Target, NinG: MKRITQREALDLGLTRFYTGKKCIHGHDSERYTLSGECVQCNNERARRQAKLRSEKMKAARMAREAA

Starting binder, an antibody Fv: VH: QVQLVQSGAEVKKPGSSVKVSCKASGGSFSSLVLGWVRQAPGQGLEWVGSVLLARGTTNYARKFQGRVTITADKSSNIAYMELTSLRFEDTAVYYCARVFTSIDKSTGVLIGQELAVWGQGTTVTVSS VL: QSALTQPPSASGSPGQSVTISCTGTYNDVGFSNDVSWYQQHAGKVPKLMIFENNPRLSGVPDRFSGSKSGNTASLTVSGLQAEDEADYYCSSSAVLLQQLVFGGGTKLTVL

Predicted complex (target, then binder):
Amino acid sequence: MKRITQREALDLGLTRFYTGKKCIHGHDSERYTLSGECVQCNNERARRQAKLRSEKMKAARMAREAA
Amino acid sequence: QVQLVQSGAEVKKPGSSVKVSCKASGGSFSSLVLGWVRQAPGQGLEWVGSVLLARGTTNYARKFQGRVTITADKSSNIAYMELTSLRFEDTAVYYCARVFTSIDKSTGVLIGQELAVWGQGTTVTVSS
Amino acid sequence: QSALTQPPSASGSPGQSVTISCTGTYNDVGFSNDVSWYQQHAGKVPKLMIFENNPRLSGVPDRFSGSKSGNTASLTVSGLQAEDEADYYCSSSAVLLQQLVFGGGTKLTVL
């Protein structure tokens, strides 16, 4: 994957860049230009939030059905 | 610190034309795409079109095809939006914004456009 | 005319969570098109909050979160605060036409 700095990505108008270095959580991943956050960290957070929302909706449905 | 500065407010008669400018400053740009969005009073956001300054390549929303011309001066990082045959319903604030692109790495396909930096807006009033 | 449908209004009390939906067709939201969210306070210019469906722009509080499922994208504002009162717009690119499309907007009121 080609290394591009955040400033170069800003100059090119691209939403992602790649440093070639792992993030603090050990991911070898691109980063978002507009926040600096590791893409994989964001994806793992989004997956966890979606799972939690799904678990809450399932629990609420089961509670309504048991009533 | 990228900034977009637009030209001042305009009052126009029906049937006339308006030309709004947008200058990008505060940074170095290897590829600059400027987009135009308008908002009529009390209404939502509406896409007008865009220009890639380096090539002058434009993309116009279908609603404005035939009435809008977007041009660019790449040496000065200025885009211009001209709207002709003005009607009362063209009264709006016209924004320019810098377009960032999201690309699917596996296919190379454009999957998103994000308006990350906005100009201050130019009020265009169409009144007789 | 908006191709993306948002509820015209939403409300919540401070500290609550509110979710704003943005529904389009398969070609607008469901295909591979990314959804972005913009906040606009009264009399101010719009501000990009969420891009690529869920990541936040720098400086956007983490109580703002985005998600997408099927043809519907969602913006959730948790821990609602008075300053969150604003209009919110979703947007998507129509891949085949390379057009940017906005939702009609949702006025969020903090009670």

Binder residues are marked HC (heavy chain) or LC (light chain) and numbered sequentially along each chain. Unmarked residues belong to NinG. Every structure and outcome here comes from prediction, not from experiment.

The site combines helices and loops. CDR-H1 meets Asp11 and Leu12 at the end of a helix, while CDR-H3 runs along Gly13 to Thr15 and reaches Leu10, Glu30 and Leu34. CDR-L2 covers Arg16, Tyr32 and Leu34 and extends to Asn42 in another helix. Each trial modifies the best design so far, called the parent sequence.

## Trial 1: HC 28 and LC 55

For HC Ser28Thr + LC Pro55Ala, the computed result is tighter binding. In CDR-H1, threonine's extra methyl group offers more surface, and the residue rests against Asp11, which serine only grazes. In CDR-L2, alanine keeps proline's contact with Tyr32 but gives up Asn42. Neither substitution is tested alone, and both are carried forward.

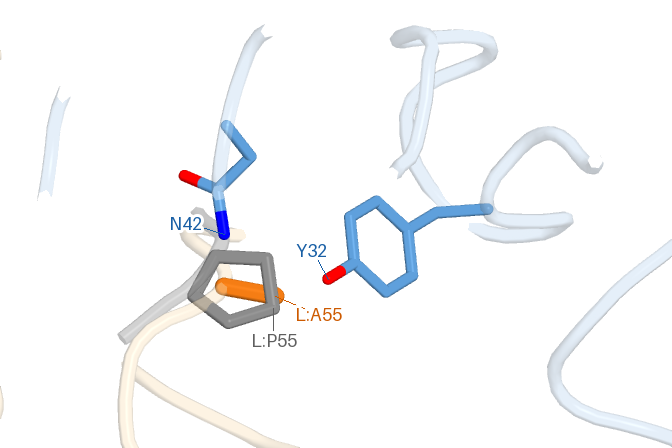
LC Pro55Ala beside Tyr32 and Asn42, with the old side chain gray, the new one orange and target residues blue. These views use one predicted model apiece and draw its polar contacts as dashes; the text counts only contacts that most of the models share.

## Trial 2: HC 101

Under HC Thr101Lys, the interface is predicted to become stronger. This CDR-H3 residue hydrogen-bonds to Gly13 and Thr15 through its backbone, with either side chain. Elsewhere, HC Ser30 gains a hydrogen bond to the Asp11 backbone and loses its packing against Leu12. These shifts do not clearly explain the gain. The lysine joins the parent sequence.

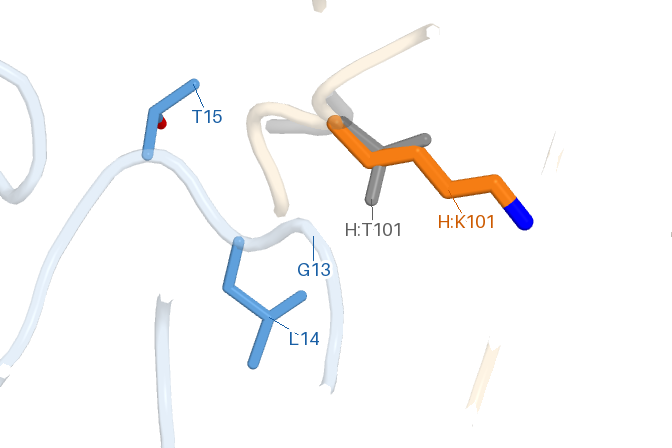
HC Thr101Lys beside Gly13, Leu14 and Thr15.

## Trial 3: HC 103, LC 57 and LC 58

In summary, HC Ile103Leu + LC Leu57Pro + LC Ser58Phe is a predicted improvement. HC Leu103 in CDR-H3 settles against Leu14, which isoleucine hardly reaches, perhaps because leucine branches farther from the backbone. In CDR-L2, proline largely gives up packing against Leu34, while phenylalanine preserves the backbone hydrogen bond to that residue. LC Phe51 also gains contact with Thr15. This trial cannot divide the credit, and all three substitutions are kept.

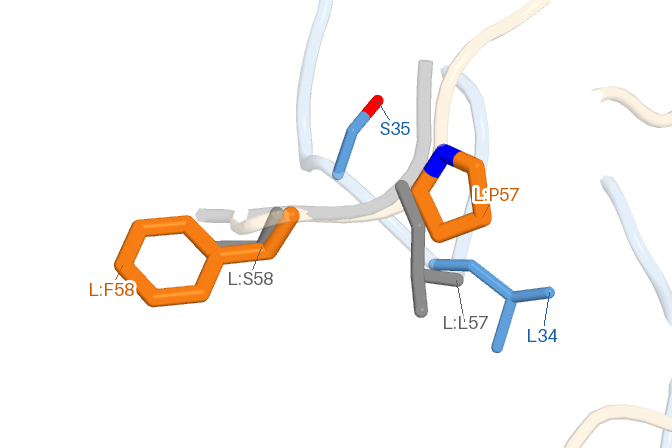
LC Leu57Pro + LC Ser58Phe beside Leu34 and Ser35.

## Trial 4: HC 98

HC Arg98Trp is expected to make a looser binder than the parent sequence. Arginine, at the base of CDR-H3, donates a hydrogen bond to the Leu10 backbone, whereas tryptophan only brushes that residue. The rigid ring probably cannot place a donor where the long, flexible arginine does. Arginine stays.

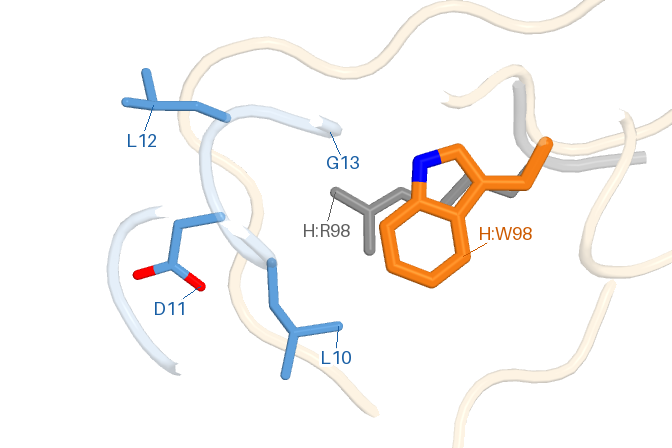
HC Arg98Trp beside Leu10, Asp11, Leu12 and Gly13.

## Trial 5: HC 100

Between HC Phe100Leu and the parent sequence, the predicted advantage goes to the parent. This CDR-H3 phenylalanine spans a largely nonpolar patch of Leu10, Gly13, Leu14 and Leu34. Leucine loses Leu14, and new packing of HC Arg98 against Leu10 does not compensate. The patch seems to need the ring's breadth as well as its hydrophobicity.

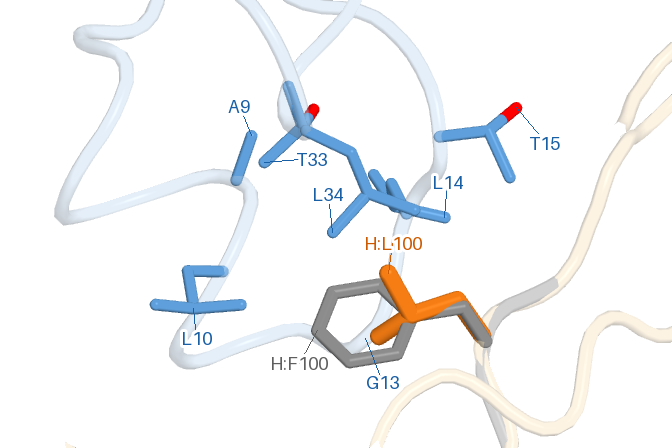
HC Phe100Leu among Leu10, Gly13, Leu14 and Leu34.

## Trial 6: HC 31, HC 100 and LC 58

For HC Ser31Asn + HC Phe100Leu + LC Phe58Ser, computed binding is far weaker. Asparagine in CDR-H1 adds a hydrogen bond to the Leu12 backbone, but HC Leu100 misses both Leu10 and Leu14. LC Ser58 retains the backbone bond to Leu34. The loss exceeds that of HC Phe100Leu alone, suggesting that at least one companion adds to the cost.

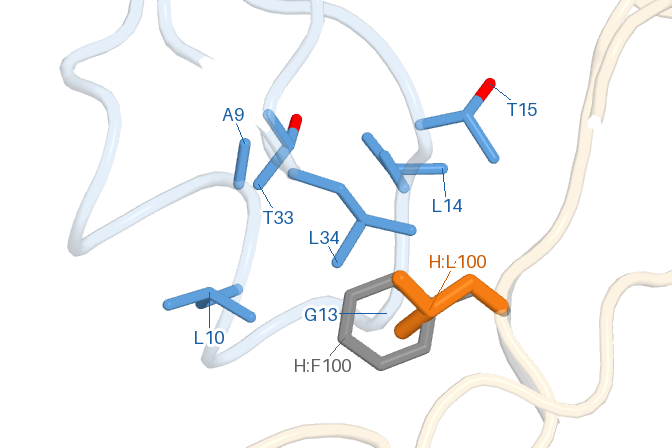
HC Phe100Leu in this combination, with Leu10, Gly13, Leu14 and Leu34.

## Trial 7: HC 100, HC 105 and LC 58

Under HC Phe100Leu + HC Lys105Pro + LC Phe58Ser, the modelled interface becomes much weaker. Leucine again covers only Gly13 and Leu34. In CDR-H3, uncharged proline cannot replace the lysine's salt bridge to Glu30 and scarcely meets that residue. LC Ser58 adds a hydrogen bond to the Leu34 backbone without rescuing the variant. The salt bridge's own contribution is not isolated.

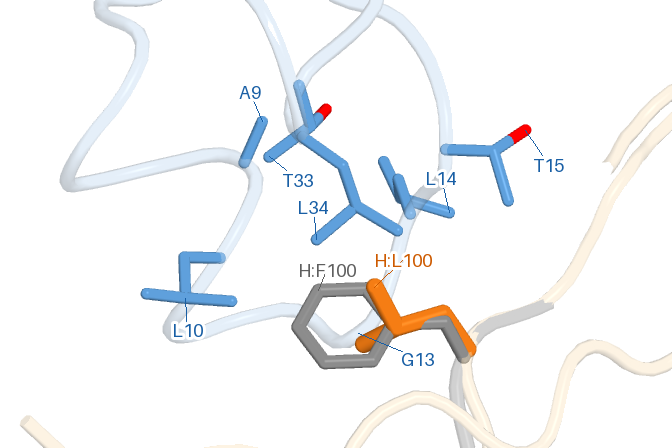
HC Phe100Leu with Leu10, Gly13, Leu14 and Leu34 around it.

## Trial 8: HC 31, HC 100 and HC 103

HC Ser31Thr + HC Phe100Tyr + HC Leu103Ala amounts to a large predicted setback. Tyrosine keeps most of phenylalanine's contacts, but neither it nor the short alanine holds on to Leu14. Threonine bonds to the Asp11 and Leu12 backbones, yet HC 30 and HC 31 both lose their backbone-to-backbone bonds with Asp11. HC Ser102 also loses a hydrogen bond to Thr15. Uncovering Leu14 is one plausible cause among several.

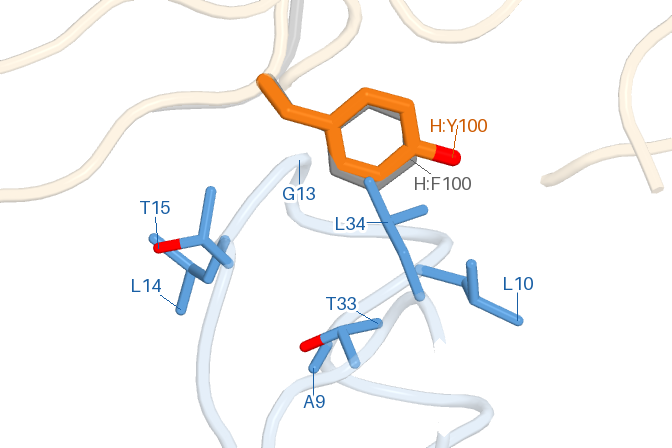
HC Phe100Tyr among Leu10, Gly13, Leu14 and Leu34.

## Trial 9: HC 31 and HC 100

HC Ser31Asn + HC Phe100Leu is expected to give a looser binder than the parent sequence. Asparagine again bonds to the Leu12 backbone, and leucine again loses Leu10 and Leu14. Meanwhile, LC Asn54 gains contact with Ala46 and LC Phe51 loses Thr15. Trial 6 differs only by LC Phe58Ser and fares worse still, which suggests that LC Phe58 helps, although its contacts do not show how.

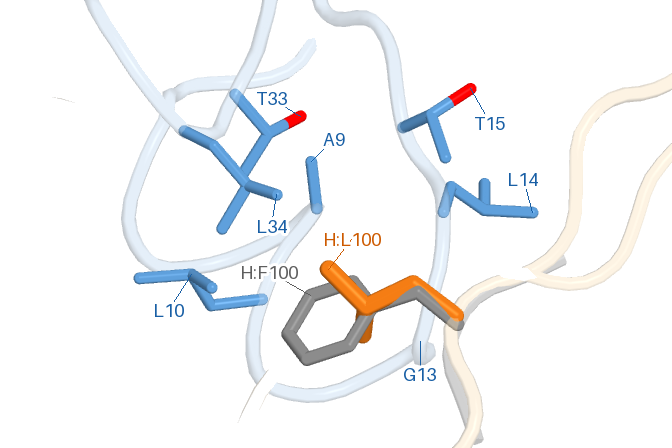
HC Phe100Leu facing Leu10, Gly13, Leu14 and Leu34.

## Trial 10: HC 31

HC Ser31Asn against the parent sequence is roughly a tie in predicted binding. Asparagine still lies against Leu12, though here it lacks serine's backbone bond to Asp11. This tolerance points to HC Phe100Leu as the main liability in trial 9. With nothing gained, serine stays.

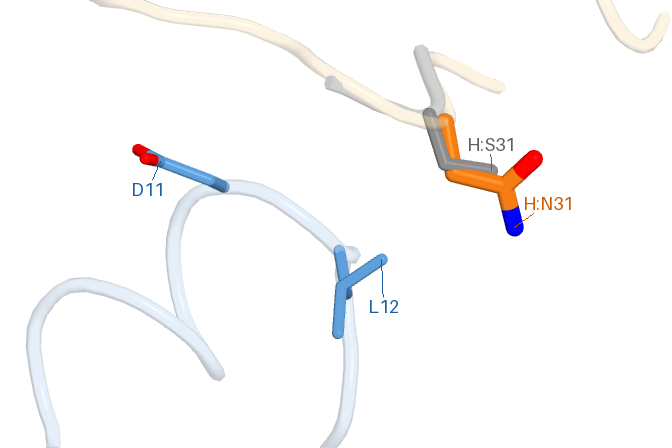
HC Ser31Asn beside Asp11 and Leu12.

## Trial 11: LC 54

For LC Asn54Phe, the computed result is weaker binding. The CDR-L2 asparagine hydrogen-bonds to Asn42, whereas phenylalanine has no polar side-chain group and leans on Ala46 instead. Contact with so small a residue apparently does not repay the lost bond, and asparagine is retained.

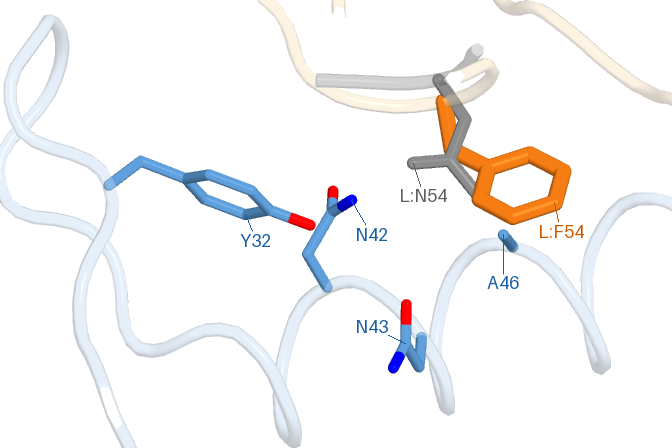
LC Asn54Phe near Tyr32, Asn42, Asn43 and Ala46.

## Trial 12: HC 30, HC 98 and LC 55

Under HC Ser30Tyr + HC Arg98Phe + LC Ala55Leu, the interface is predicted to become far weaker. In the parent sequence, these positions respectively bond to Asp11, bond to the Leu10 backbone and touch Tyr32. The variant cannot be placed reliably on NinG, so its contacts are unknown. Phenylalanine cannot supply arginine's hydrogen bond, and enlarging two small residues may crowd the site, but that explanation is conjecture.

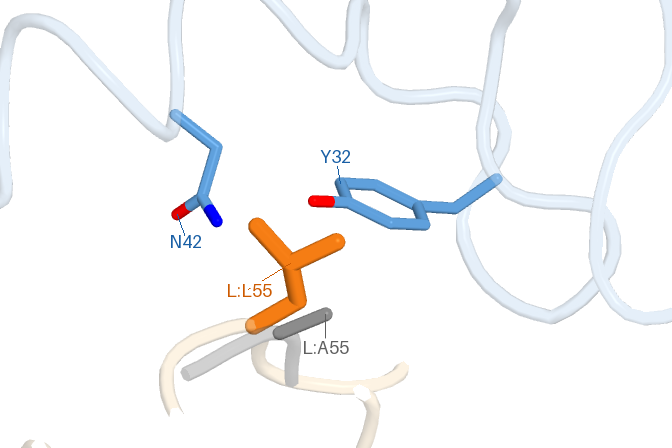
LC Ala55Leu near Tyr32 and Asn42, with the variant superimposed on the parent's pose.

## Trial 13: HC 30, HC 98 and HC 103

Overall, HC Ser30Val + HC Arg98Asn + HC Leu103Trp is a large predicted setback. Valine lacks serine's hydroxyl and loses Asp11, while asparagine, probably too short, loses Leu10. Tryptophan, despite its size, only skims Leu14. The bond from HC Ser102 to Thr15 gives way to packing, and HC Lys105 no longer lies against Glu30. With so much disturbed, no single substitution can be blamed.

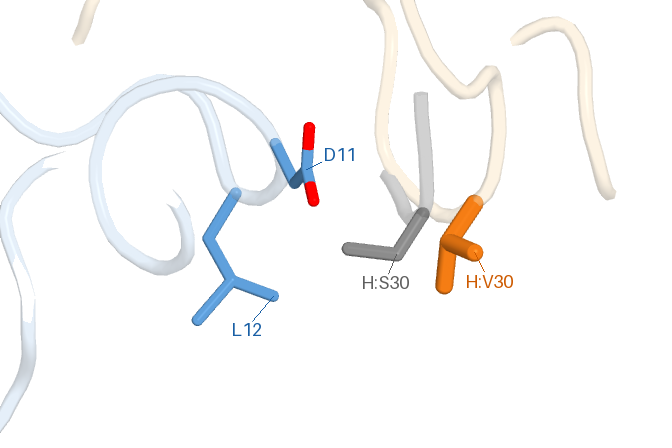
HC Ser30Val beside Asp11 and Leu12.

## Trial 14: LC 51, LC 56 and LC 57

LC Phe51Tyr + LC Arg56Thr + LC Pro57Val is expected to bind more loosely than the parent sequence. The framework tyrosine keeps phenylalanine's packing and adds hydrogen bonds to the backbones of Thr15, Thr33 and Leu34. Threonine removes a positive charge near Arg45 and bonds to Ser35 and Glu37. Valine, like proline, makes only glancing contact with Leu34 and Ser35.

These contacts look favorable and do not explain the loss. One possibility is that stripping water from the new polar groups costs more than their bonds return.

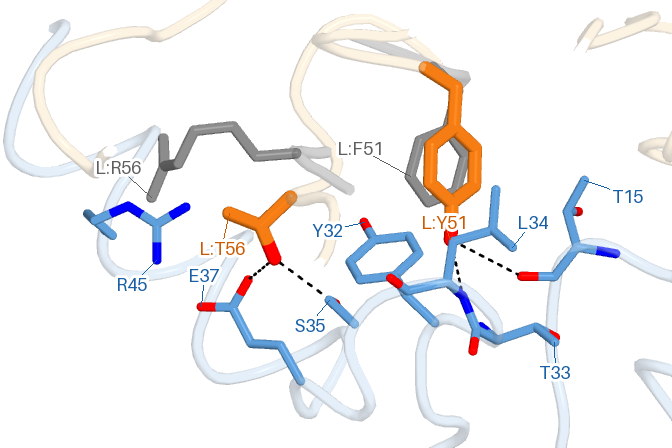
LC Phe51Tyr + LC Arg56Thr with Thr15, Tyr32, Thr33, Leu34, Ser35, Glu37 and Arg45.

## Trial 15: HC 31 and HC 116

Between HC Ser31Asn + HC Ala116Asp and the parent sequence, the parent has a large predicted advantage. Asparagine keeps serine's contacts with Asp11 and Leu12. Aspartate in CDR-H3 touches Leu34 as alanine does, but sets a charge against that nonpolar side chain, and HC Arg98 loses its bond to Leu10. Since HC Ser31Asn alone is about neutral, the aspartate is the likely cause.

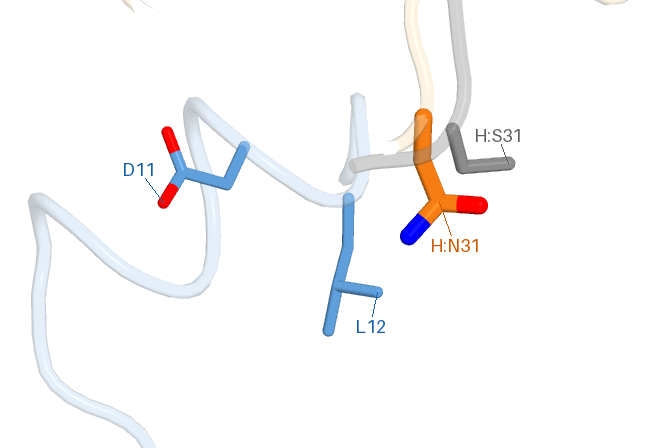
HC Ser31Asn in this pairing, next to Asp11 and Leu12.

## What NinG wants from a binder

The best design is the one from trial 3, carrying HC Ser28Thr + HC Thr101Lys + HC Ile103Leu + LC Pro55Ala + LC Leu57Pro + LC Ser58Phe. It is predicted to bind far better than the starting design, with moderate confidence in the modelled interface.

Its sequence: VH: QVQLVQSGAEVKKPGSSVKVSCKASGGTFSSLVLGWVRQAPGQGLEWVGSVLLARGTTNYARKFQGRVTITADKSSNIAYMELTSLRFEDTAVYYCARVFKSLDKSTGVLIGQELAVWGQGTTVTVSS VL: QSALTQPPSASGSPGQSVTISCTGTYNDVGFSNDVSWYQQHAGKVPKLMIFENNARPFGVPDRFSGSKSGNTASLTVSGLQAEDEADYYCSSSAVLLQQLVFGGGTKLTVL

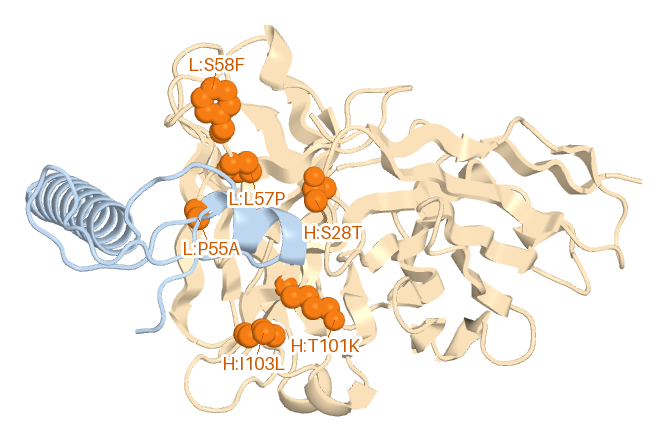
The whole final complex, with NinG pale blue, the binder pale orange and side chains that differ from the start as orange spheres.

The predictions favor nonpolar cover for Leu10, Leu14 and Leu34. The clearest preference is for phenylalanine at HC 100. Evidence from combined substitutions supports leucine at HC 103, small, uncharged alanine at HC 116 and phenylalanine at LC 58.

Around this patch, they favor arginine at HC 98 to reach the Leu10 backbone, asparagine at LC 54 to bond with Asn42, and lysine over threonine at HC 101, whose backbone pairs with Gly13 and Thr15. The best design also keeps small, polar HC Ser30 at Asp11, aromatic LC Phe51 over Tyr32 and Leu34, and salt bridges from HC Lys105 to Glu30 and LC Glu52 to Arg16, though none of these is tested alone. HC 31 accepts serine or asparagine.

The predictions argue against uncovering Leu14, placing a charge against Leu34, or replacing hydrogen-bonding side chains with bulky rings. Extra hydrogen bonds alone are no assurance of better predicted binding.